The target is a bacterial nuclear transport factor 2 family protein.

Target sequence: MKLDPNRTWKLVEKRLADERDPTLRRNLELVLAHMKAEARGDIEGVVATLTERPRYITYANPADPILNPVGSKDAVRRFYDATIVQTGAHRLEFACDRVIVDEGSVFTEGMMRMAYPGATLRAMGIEVDDPSAYYVAESRMGVVWPVDAAERKIPARRCTRIAIRSRGSPRARSRSRTSRRSRRNTVGCHGVIASLSRPTS

Starting binder: MNKKARKKLKEFKEALKKVKESGGENPPDAASFFEKSYPINMVLMYADPEDPEIKKAIEESKKAFKEGYEIIEGK

A model of the two together, with the target as the first chain:
């Protein structure tokens, strides 16, 4: 399975191209910039779109302080470090298939796909047959992005998701060497988010 | 930072060394790198980020991960 991070923002771009209301255009442009930076792994670019005291809420894991950073850009940096940067995930693809915008917010919904090294999954306690392969995790996500009009920044991220499944692409032991050299912008991943979000409550 | 966490960080750094020696071309070394990075990342993720020793370990872990990742996946 081949992931395309560029798919993450395509529907928002299309919605923006059709929008004429200056307020709605601004809201879409802000979220578009945020999504592009996120999909490209540009964490400072993501943080630059936020207010100074952002609030991230992950409703599936409301008690996890890493998944619900409060009150600082540094807490949000730790969120992205934990979920994307230091997981071995190459790329993510948020296959966004719904965009809604109003004067105060943008809503994006779609299938989040991430590919992880099998060795990372094994360290998480998930059985894999080839730790050198990449495994794709999928979850359905709906995200509300409030917009602070005065600052022209995003003050919050409110995320609902359900982990749907994990899928692997097990290959012979040489797969990682061959397949990795050509896939800078299209990679597979598997869900640290899915593993961290598995309900204990 | 306790002794268990220091050991995990050391093991991760040793896995990075092997990746550097093989130039990222040995799949078992790459797998070990990812497998060893996760335990220390988990410890640091939930530690007090204002503790000076934790701050230093976070920066070391991020630097080590970036370096190994680029060797493994940048080729």
């Amino acid at each position: 399975m081949k992931l395309d991070p560029n798919r993450t923002w395509k529907l928002v771009e299309k919605r923006l191209a059709d929008e004429r209301d200056p307020t709605l255009r601004r809201n879409l442009e802000l979220v578009l910039a945020h999504m592009k930076a996120e999909a490209r792994g540009d964490i400072e670019g993501v943080v630059a779109t936020l207010t100074e005291r952002p609030r991230y809420i992950t409703y599936a894991n409301p008690a996890d302080p890493i998944l619900n950073p409060v009150g600082s850009k540094d807490a949000v940096r730790r969120f992205y470090d934990a979920t994307i940067v230091q997981t071995g995930a190459h790329r993510l693809e948020f296959a966004c298939d719904r965009v809604i915008v109003d004067e105060g917010s943008v809503f994006t919904e779609g299938m989040m796909r991430m590919a992880y090294p099998g060795a990372t999954l094994r360290a998480m306690g998930i059985e894999v047959d080839d730790p050198s392969a990449y495994y794709v995790a999928e979850s359905r996500m709906g995200v509300v992005w409030p917009v602070d009009a005065a600052e022209r920044k995003i003050p919050a991220r409110r995320c609902t998701r359900i982990a749907i499944r994990s899928r692997g692409s097990p290959r012979a032991r040489s797969r990682s060497r061959t397949s990795r050299r050509s896939r800078r912008n299209t990679v597979g991943c598997h869900g640290v988010i899915a593993s961290l979000s598995r309900p204990t409550s | 930072m306790n002794k268990k966490a220091r050991k995990k960080l050391k093991e991760f750094k040793e896995a990075l060394k092997k990746v550097k020696e093989s130039g990222g071309e040995n799949p078992p070394d790459a797998a070990s790198f990812f497998e060893k990075s996760y335990p220390i990342n988990m410890v640091l993720m939930y530690a007090d980020p204002e503790d000076p020793e934790i701050k230093k370990a976070i920066e070391e872990s991020k630097k080590a991960f970036k370096e190994g990742y680029e060797i493994i996946e940048g080729k």

All structures and binding changes described here are computed predictions, and none has been confirmed by measurement.

Following M45E, the target is predicted to be bound far worse than by the starting design. In the binder's second helix, Met45 rests against target Ile66 and Ala82, and its backbone hydrogen-bonds to target Arg78. With glutamate there, no reliable complex emerges, probably because a charge is costly to bury against nonpolar side chains. The starting design remains the current lead.

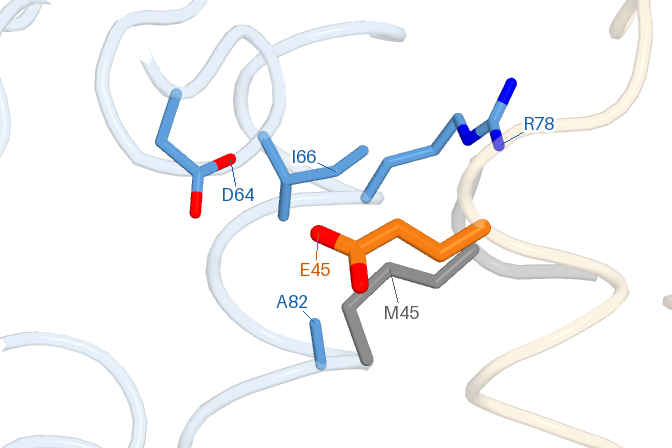
M45E laid onto the earlier pose, with the old side chain in gray, the new one in orange, and target Ile66, Arg78 and Ala82 in blue. Here and below, any dashes link polar atoms that lie close in one sampled model; the text counts only contacts that most of the models share.

Relative to the current lead, E50D is expected to bind about the same. This binder loop position makes no steady contact with the target as either glutamate or aspartate, so shortening the side chain while keeping its charge plausibly changes little. The edit is not kept.

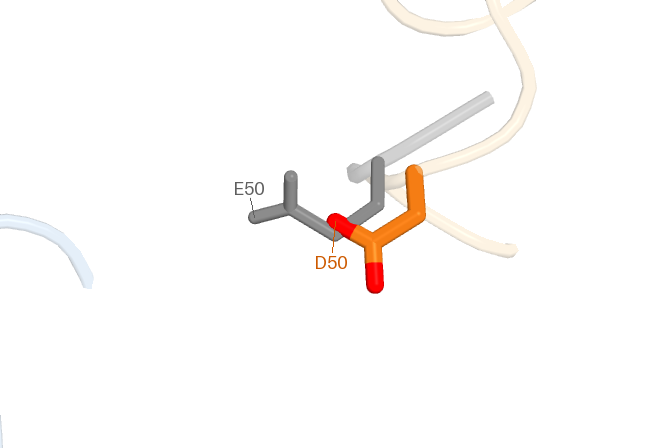
E50D, with no target residue near enough to be drawn.

It seems from the modelling that M45E/E73N binds far less strongly than the current lead. Binder Glu73, in the third helix, hydrogen-bonds to target Tyr134 and touches target Arg180, whereas the variant has no dependable placement. Since M45E alone does similar damage, the effect of E73N cannot be read. Both are dropped.

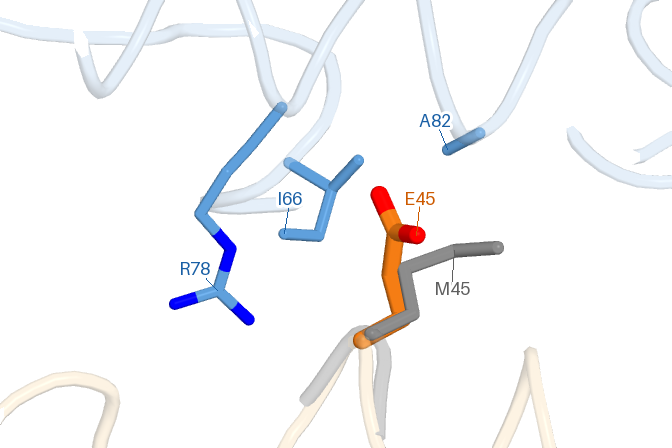
M45E from the double variant, laid onto the earlier pose beside target Ile66, Arg78 and Ala82.

Here's the takeaway for V43A: predicted binding improves. Val43, in the binder's second helix, has no steady target contact, and alanine only grazes target Pro199. Elsewhere, binder Tyr38, Met45 and Tyr46 gain packing against target Leu196, Asp81 and Ser197, respectively, although hydrogen bonds to target Gln86 and Arg78 are lost. The smaller side chain may help indirectly by letting its neighbours settle differently. This variant becomes the current lead.

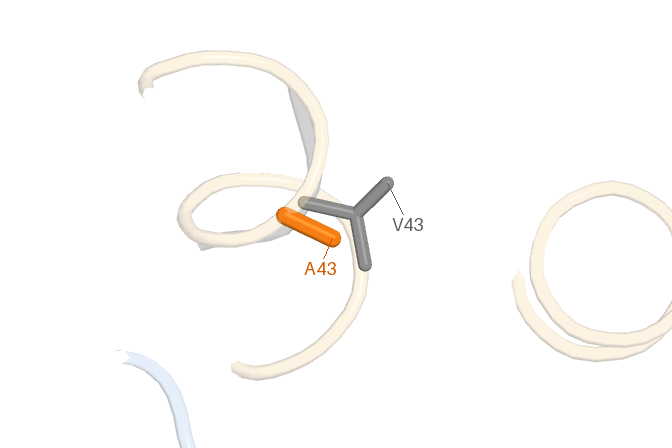
V43A, with no target residue within drawing distance.

As for E25D/A31G/F34G, the binder ends up with far worse predicted binding. Its loop residue Glu25 has no steady partner, but in the second helix Ala31 meets target Pro131, and Phe34 covers target Gly88 and Pro117. Glycines remove that packing surface and can loosen a helix, which may explain why no convincing complex forms, though no single edit can be blamed. None is kept.

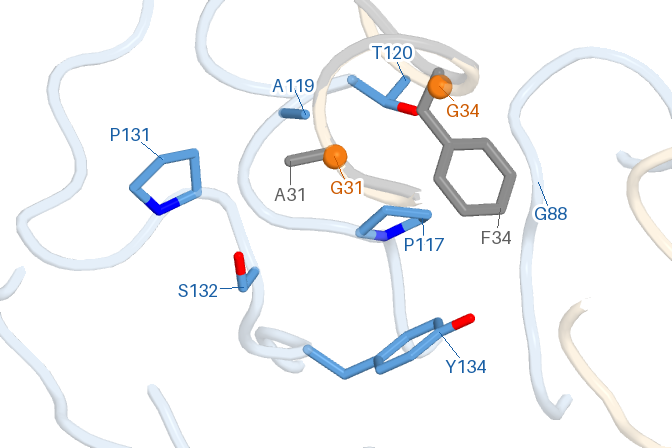
F34G and A31G laid onto the earlier pose, near target Gly88, Pro117 and Pro131.

Following Y46K, the target is expected to be bound worse than by the current lead. Tyr46, in the binder's second helix, hydrogen-bonds to target Asp64 and the backbone of target Leu196 and Ser197, while packing against target Ile66 and Pro199. Lysine retains only the Ile66 contact and forms no salt bridge with Asp64. A flexible, charged chain appears to be a poor substitute for the ring and hydroxyl, so tyrosine stays.

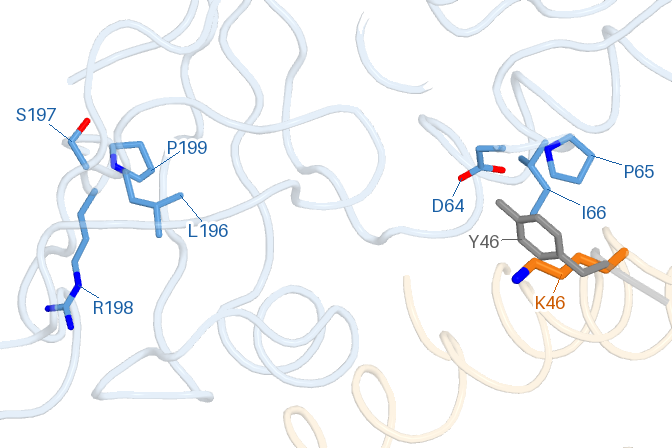
Y46K beside target Asp64, Ile66, Leu196, Ser197 and Pro199.

Relative to the current lead, K8Y/P28Q/F65S is predicted to bind far worse. Binder Lys8, in the first helix, and Pro28, in the second, only brush the target, whereas Phe65, in the third, lies across target Val85, Gln86 and Gly88. The variant cannot be placed reliably and is discarded. Trading that ring for a small polar group is a likely cause, but it is not tested alone.

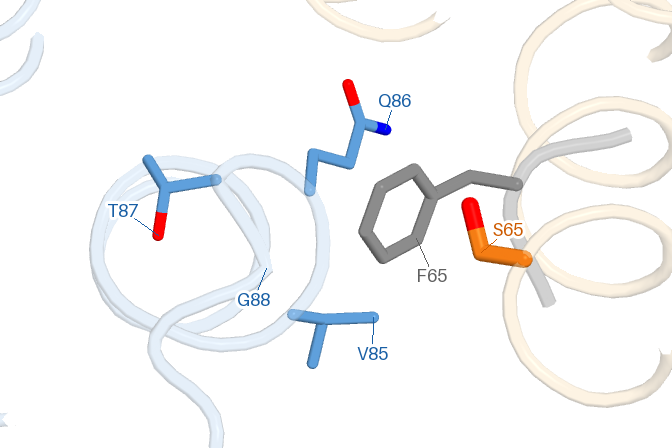
F65S beside target Val85, Gln86, Thr87 and Gly88.

The Y46K/K62L/I72V variant seems, by prediction, to bind far less strongly than the current lead. Besides replacing binder Tyr46, it removes the salt bridge from third-helix Lys62 to target Asp81, while binder Ile72 has no steady contact to lose. No clear binding arrangement remains. Losing the charge pair may compound the cost of Y46K, and all the edits are set aside.

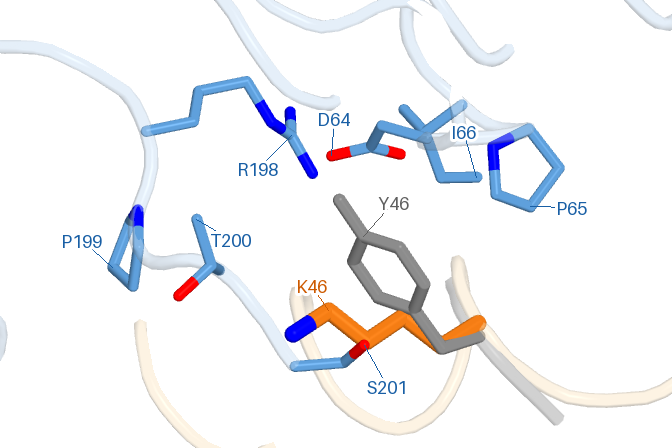
Y46K from the triple variant, near target Asp64, Ile66 and Pro199.

The takeaway for Y38L/K62R is that computed binding deteriorates sharply. Tyr38, in the binder's second helix, sits against target Thr120, Ala123, Met124 and Leu196 and hydrogen-bonds to the backbone of target Ser195. The variant yields no trustworthy complex. Leucine lacks tyrosine's reach and hydroxyl, while arginine preserves the charge facing target Asp81, so Y38L is the likelier, though unproven, cause. Neither is kept.

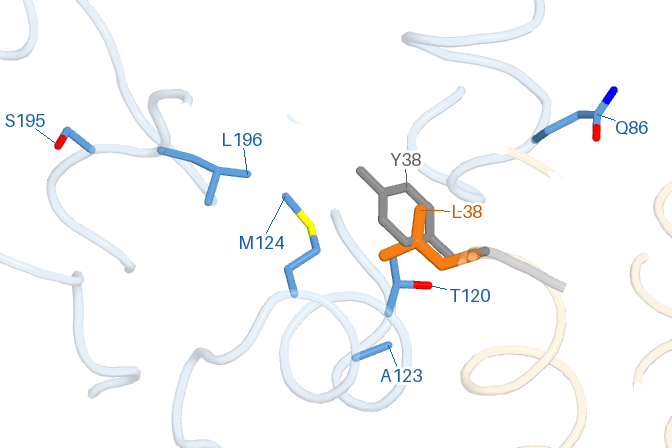
Y38L among target Thr120, Ala123, Met124, Ser195 and Leu196.

As for E25Y/K62E, the modelled binder ends up binding far worse. Binder Glu25 has no steady contact, but reversing the charge of binder Lys62 would turn its attraction to target Asp81 into repulsion. That could explain the lack of a settled pose, although the loop edit may contribute. The current lead stands.

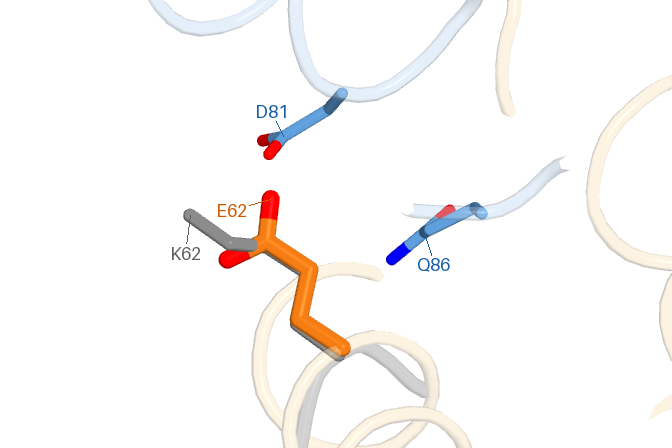
K62E laid onto the earlier pose, beside target Asp81 and Gln86.

Following P39W, predicted binding is worse than for the current lead. Pro39, in the binder's second helix, just reaches target Ala123. Tryptophan packs against that residue, but the binder shifts: its Tyr38 loses target Ser195 and Leu196, and its Met45 loses target Asp81, while hydrogen bonds to target Arg78 and Gln86 return. The added bulk may disturb more than it contributes, and the edit is dropped.

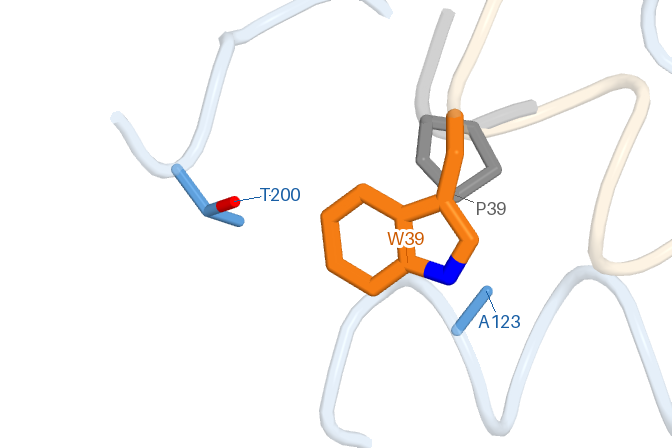
P39W near target Ala123 and Thr200.

Relative to the current lead, Y38F is expected to bind far worse. Removing only the hydroxyl of binder Tyr38 takes away the group that can hydrogen-bond to the backbone of target Ser195, and no credible complex remains. This suggests that an aromatic ring alone is not enough here, at least in this design. Tyrosine stays.

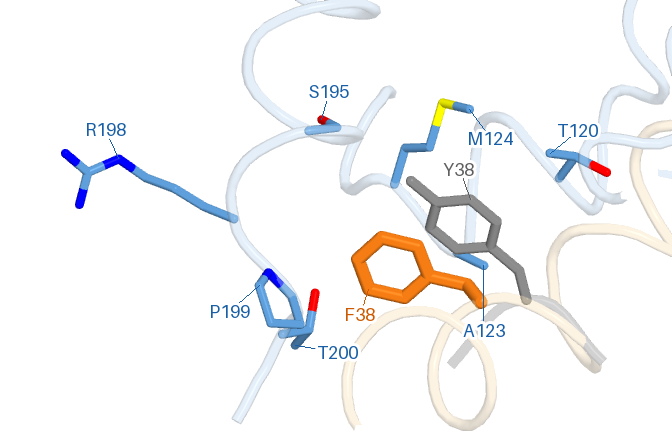
Y38F laid onto the earlier pose, near target Thr120, Ala123, Met124 and Ser195.

It seems from the prediction that A31I/F34Y/Y69N binds more strongly than the current lead. Binder Ile31 keeps alanine's contact with target Pro131 and also reaches Ala119 and Ser132. Binder Tyr34 stays on target Pro117 and trades Gly88 for Ala119. In the third helix, Asn69 only skims target Gly88, giving up tyrosine's packing there and its hydrogen bond to the backbone of target Ala89. Fuller packing around Ala119 may drive the gain, but the edits are not separated.

The pose also shifts, restoring the bond from binder Ser61 to target Gln86 and breaking that from binder Tyr38 to target Ser195, so the latter is evidently dispensable in this pose. This variant becomes the current lead.

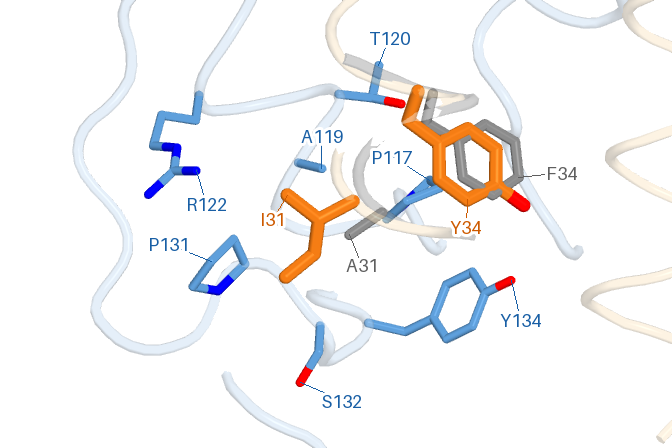
F34Y and A31I beside target Pro117, Ala119, Pro131 and Ser132.

Here's the takeaway for S37A/F65M: modelled binding improves. Binder position 37 has no steady target contact before or after, though alanine may stabilise the second helix. Binder Met65 touches only target Gln86, where phenylalanine spans Val85 through Gly88. Meanwhile, binder Asn41 gains a hydrogen bond to the Gln86 backbone, and binder Met42 and Met45 close in on that residue, with Met45 leaving target Ile66. A flexible methionine may permit this snugger fit, but either edit could be responsible. Both enter the current lead.

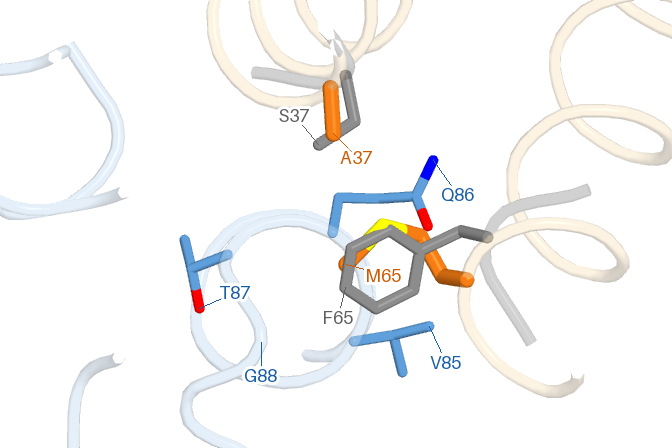
F65M and S37A, with target Val85, Gln86, Thr87 and Gly88.

As for S61A/K62R, the binder is predicted to end up binding worse. In its third helix, Arg62 maintains the salt bridge to target Asp81, but Ala61 cannot make serine's hydrogen bond to target Gln86. Binder Met42 also loses Gln86, while Met45 regains target Ile66. The looser hold on Gln86 is the likelier explanation, and neither edit is kept.

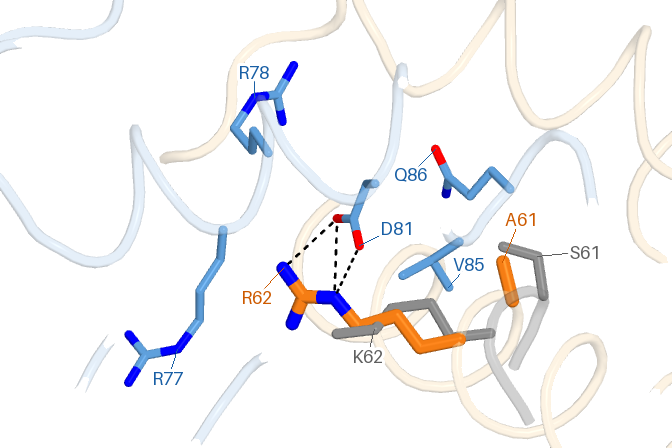
K62R and S61A near target Asp81, Val85 and Gln86.

Following I31L/E73W, the target is expected to be bound far worse than by the current lead. Binder Leu31 keeps target Ala119 and Pro131 but loses Ser132. In the current lead, Glu73 hydrogen-bonds to target His90 and forms a salt bridge with target Arg91. Tryptophan instead leans on target His90, Pro117 and Tyr134, and the pose shifts. The new packing may not repay the lost polar bonds, though I31L could share the blame. Both are dropped.

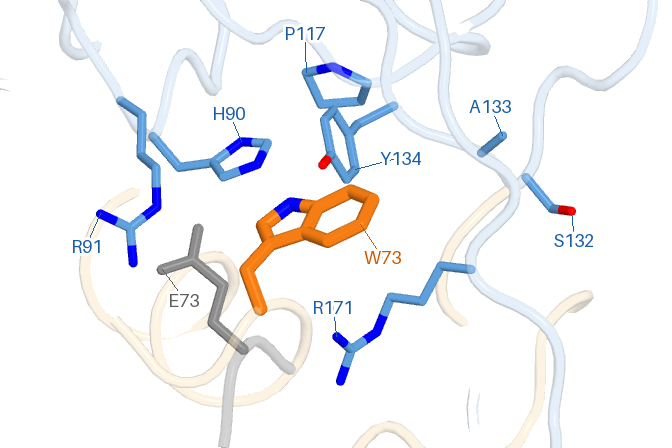
E73W among target His90, Arg91, Pro117 and Tyr134.

Relative to the current lead, Y34P/E35N is computed to bind far worse. Binder Tyr34 lies on target Pro117 and Ala119, and binder Glu35 forms a salt bridge with target Arg122. The variant docks differently, with Pro34 against target Arg40, and Asn35 against target His90 and bonded to the Arg91 backbone. Proline may distort the second helix just as asparagine removes a charged anchor. Neither is kept.

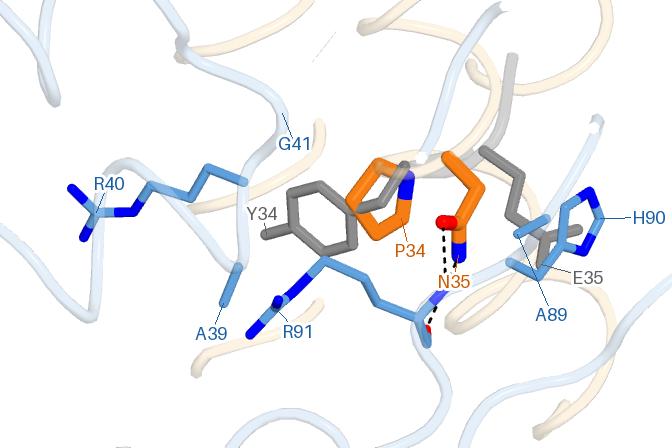
Y34P and E35N, with the old binder laid onto the new pose near target Arg40, His90 and Arg91.

The best design overall carries A31I/F34Y/S37A/V43A/F65M/Y69N. It has a confidently modelled interface and is predicted to bind far better than the start.

Final binder: MNKKARKKLKEFKEALKKVKESGGENPPDAISFYEKAYPINMALMYADPEDPEIKKAIEESKKAMKEGNEIIEGK

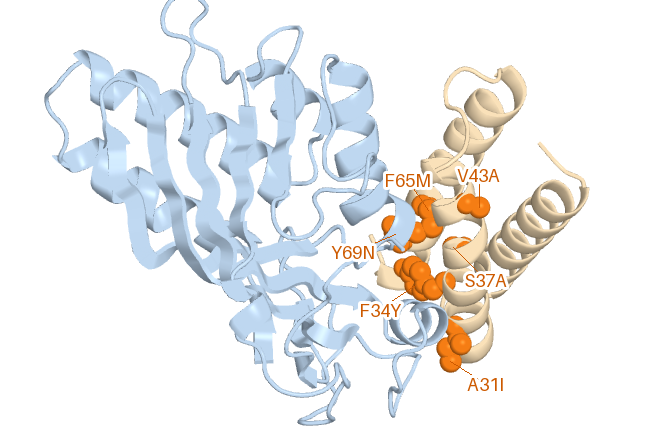
The whole final complex, with the target in pale blue, the binder in pale orange, and side chains that differ from the start as orange spheres.

The predictions favor a binder whose second helix offers substantial packing side chains: branched Ile31 and aromatic Tyr34 over target Pro117, Ala119 and Pro131, and Met42 and Met45 against target Ala82 and Gln86. They favor tyrosine at binder position 38, against target Thr120, Ala123 and Met124, and at 46, against target Asp64 and Ile66. A small alanine suits binder position 43, while Ala37, Met65 and Asn69, like Ile31 and Tyr34, are supported only in combination.

Around this packing, the favored design places matched polar groups. Binder Asn41 and Ser61 hydrogen-bond to target Gln86, and binder Glu35, Lys62 and Glu73 pair with target Arg122, Asp81 and Arg91, respectively. On the binder, the predictions argue directly against glutamate at 45, lysine at 46, phenylalanine at 38 and tryptophan at 39. With less certainty, because those edits come in groups, they also discourage glycine or proline at 34, serine at 65, and removing or reversing the paired charges.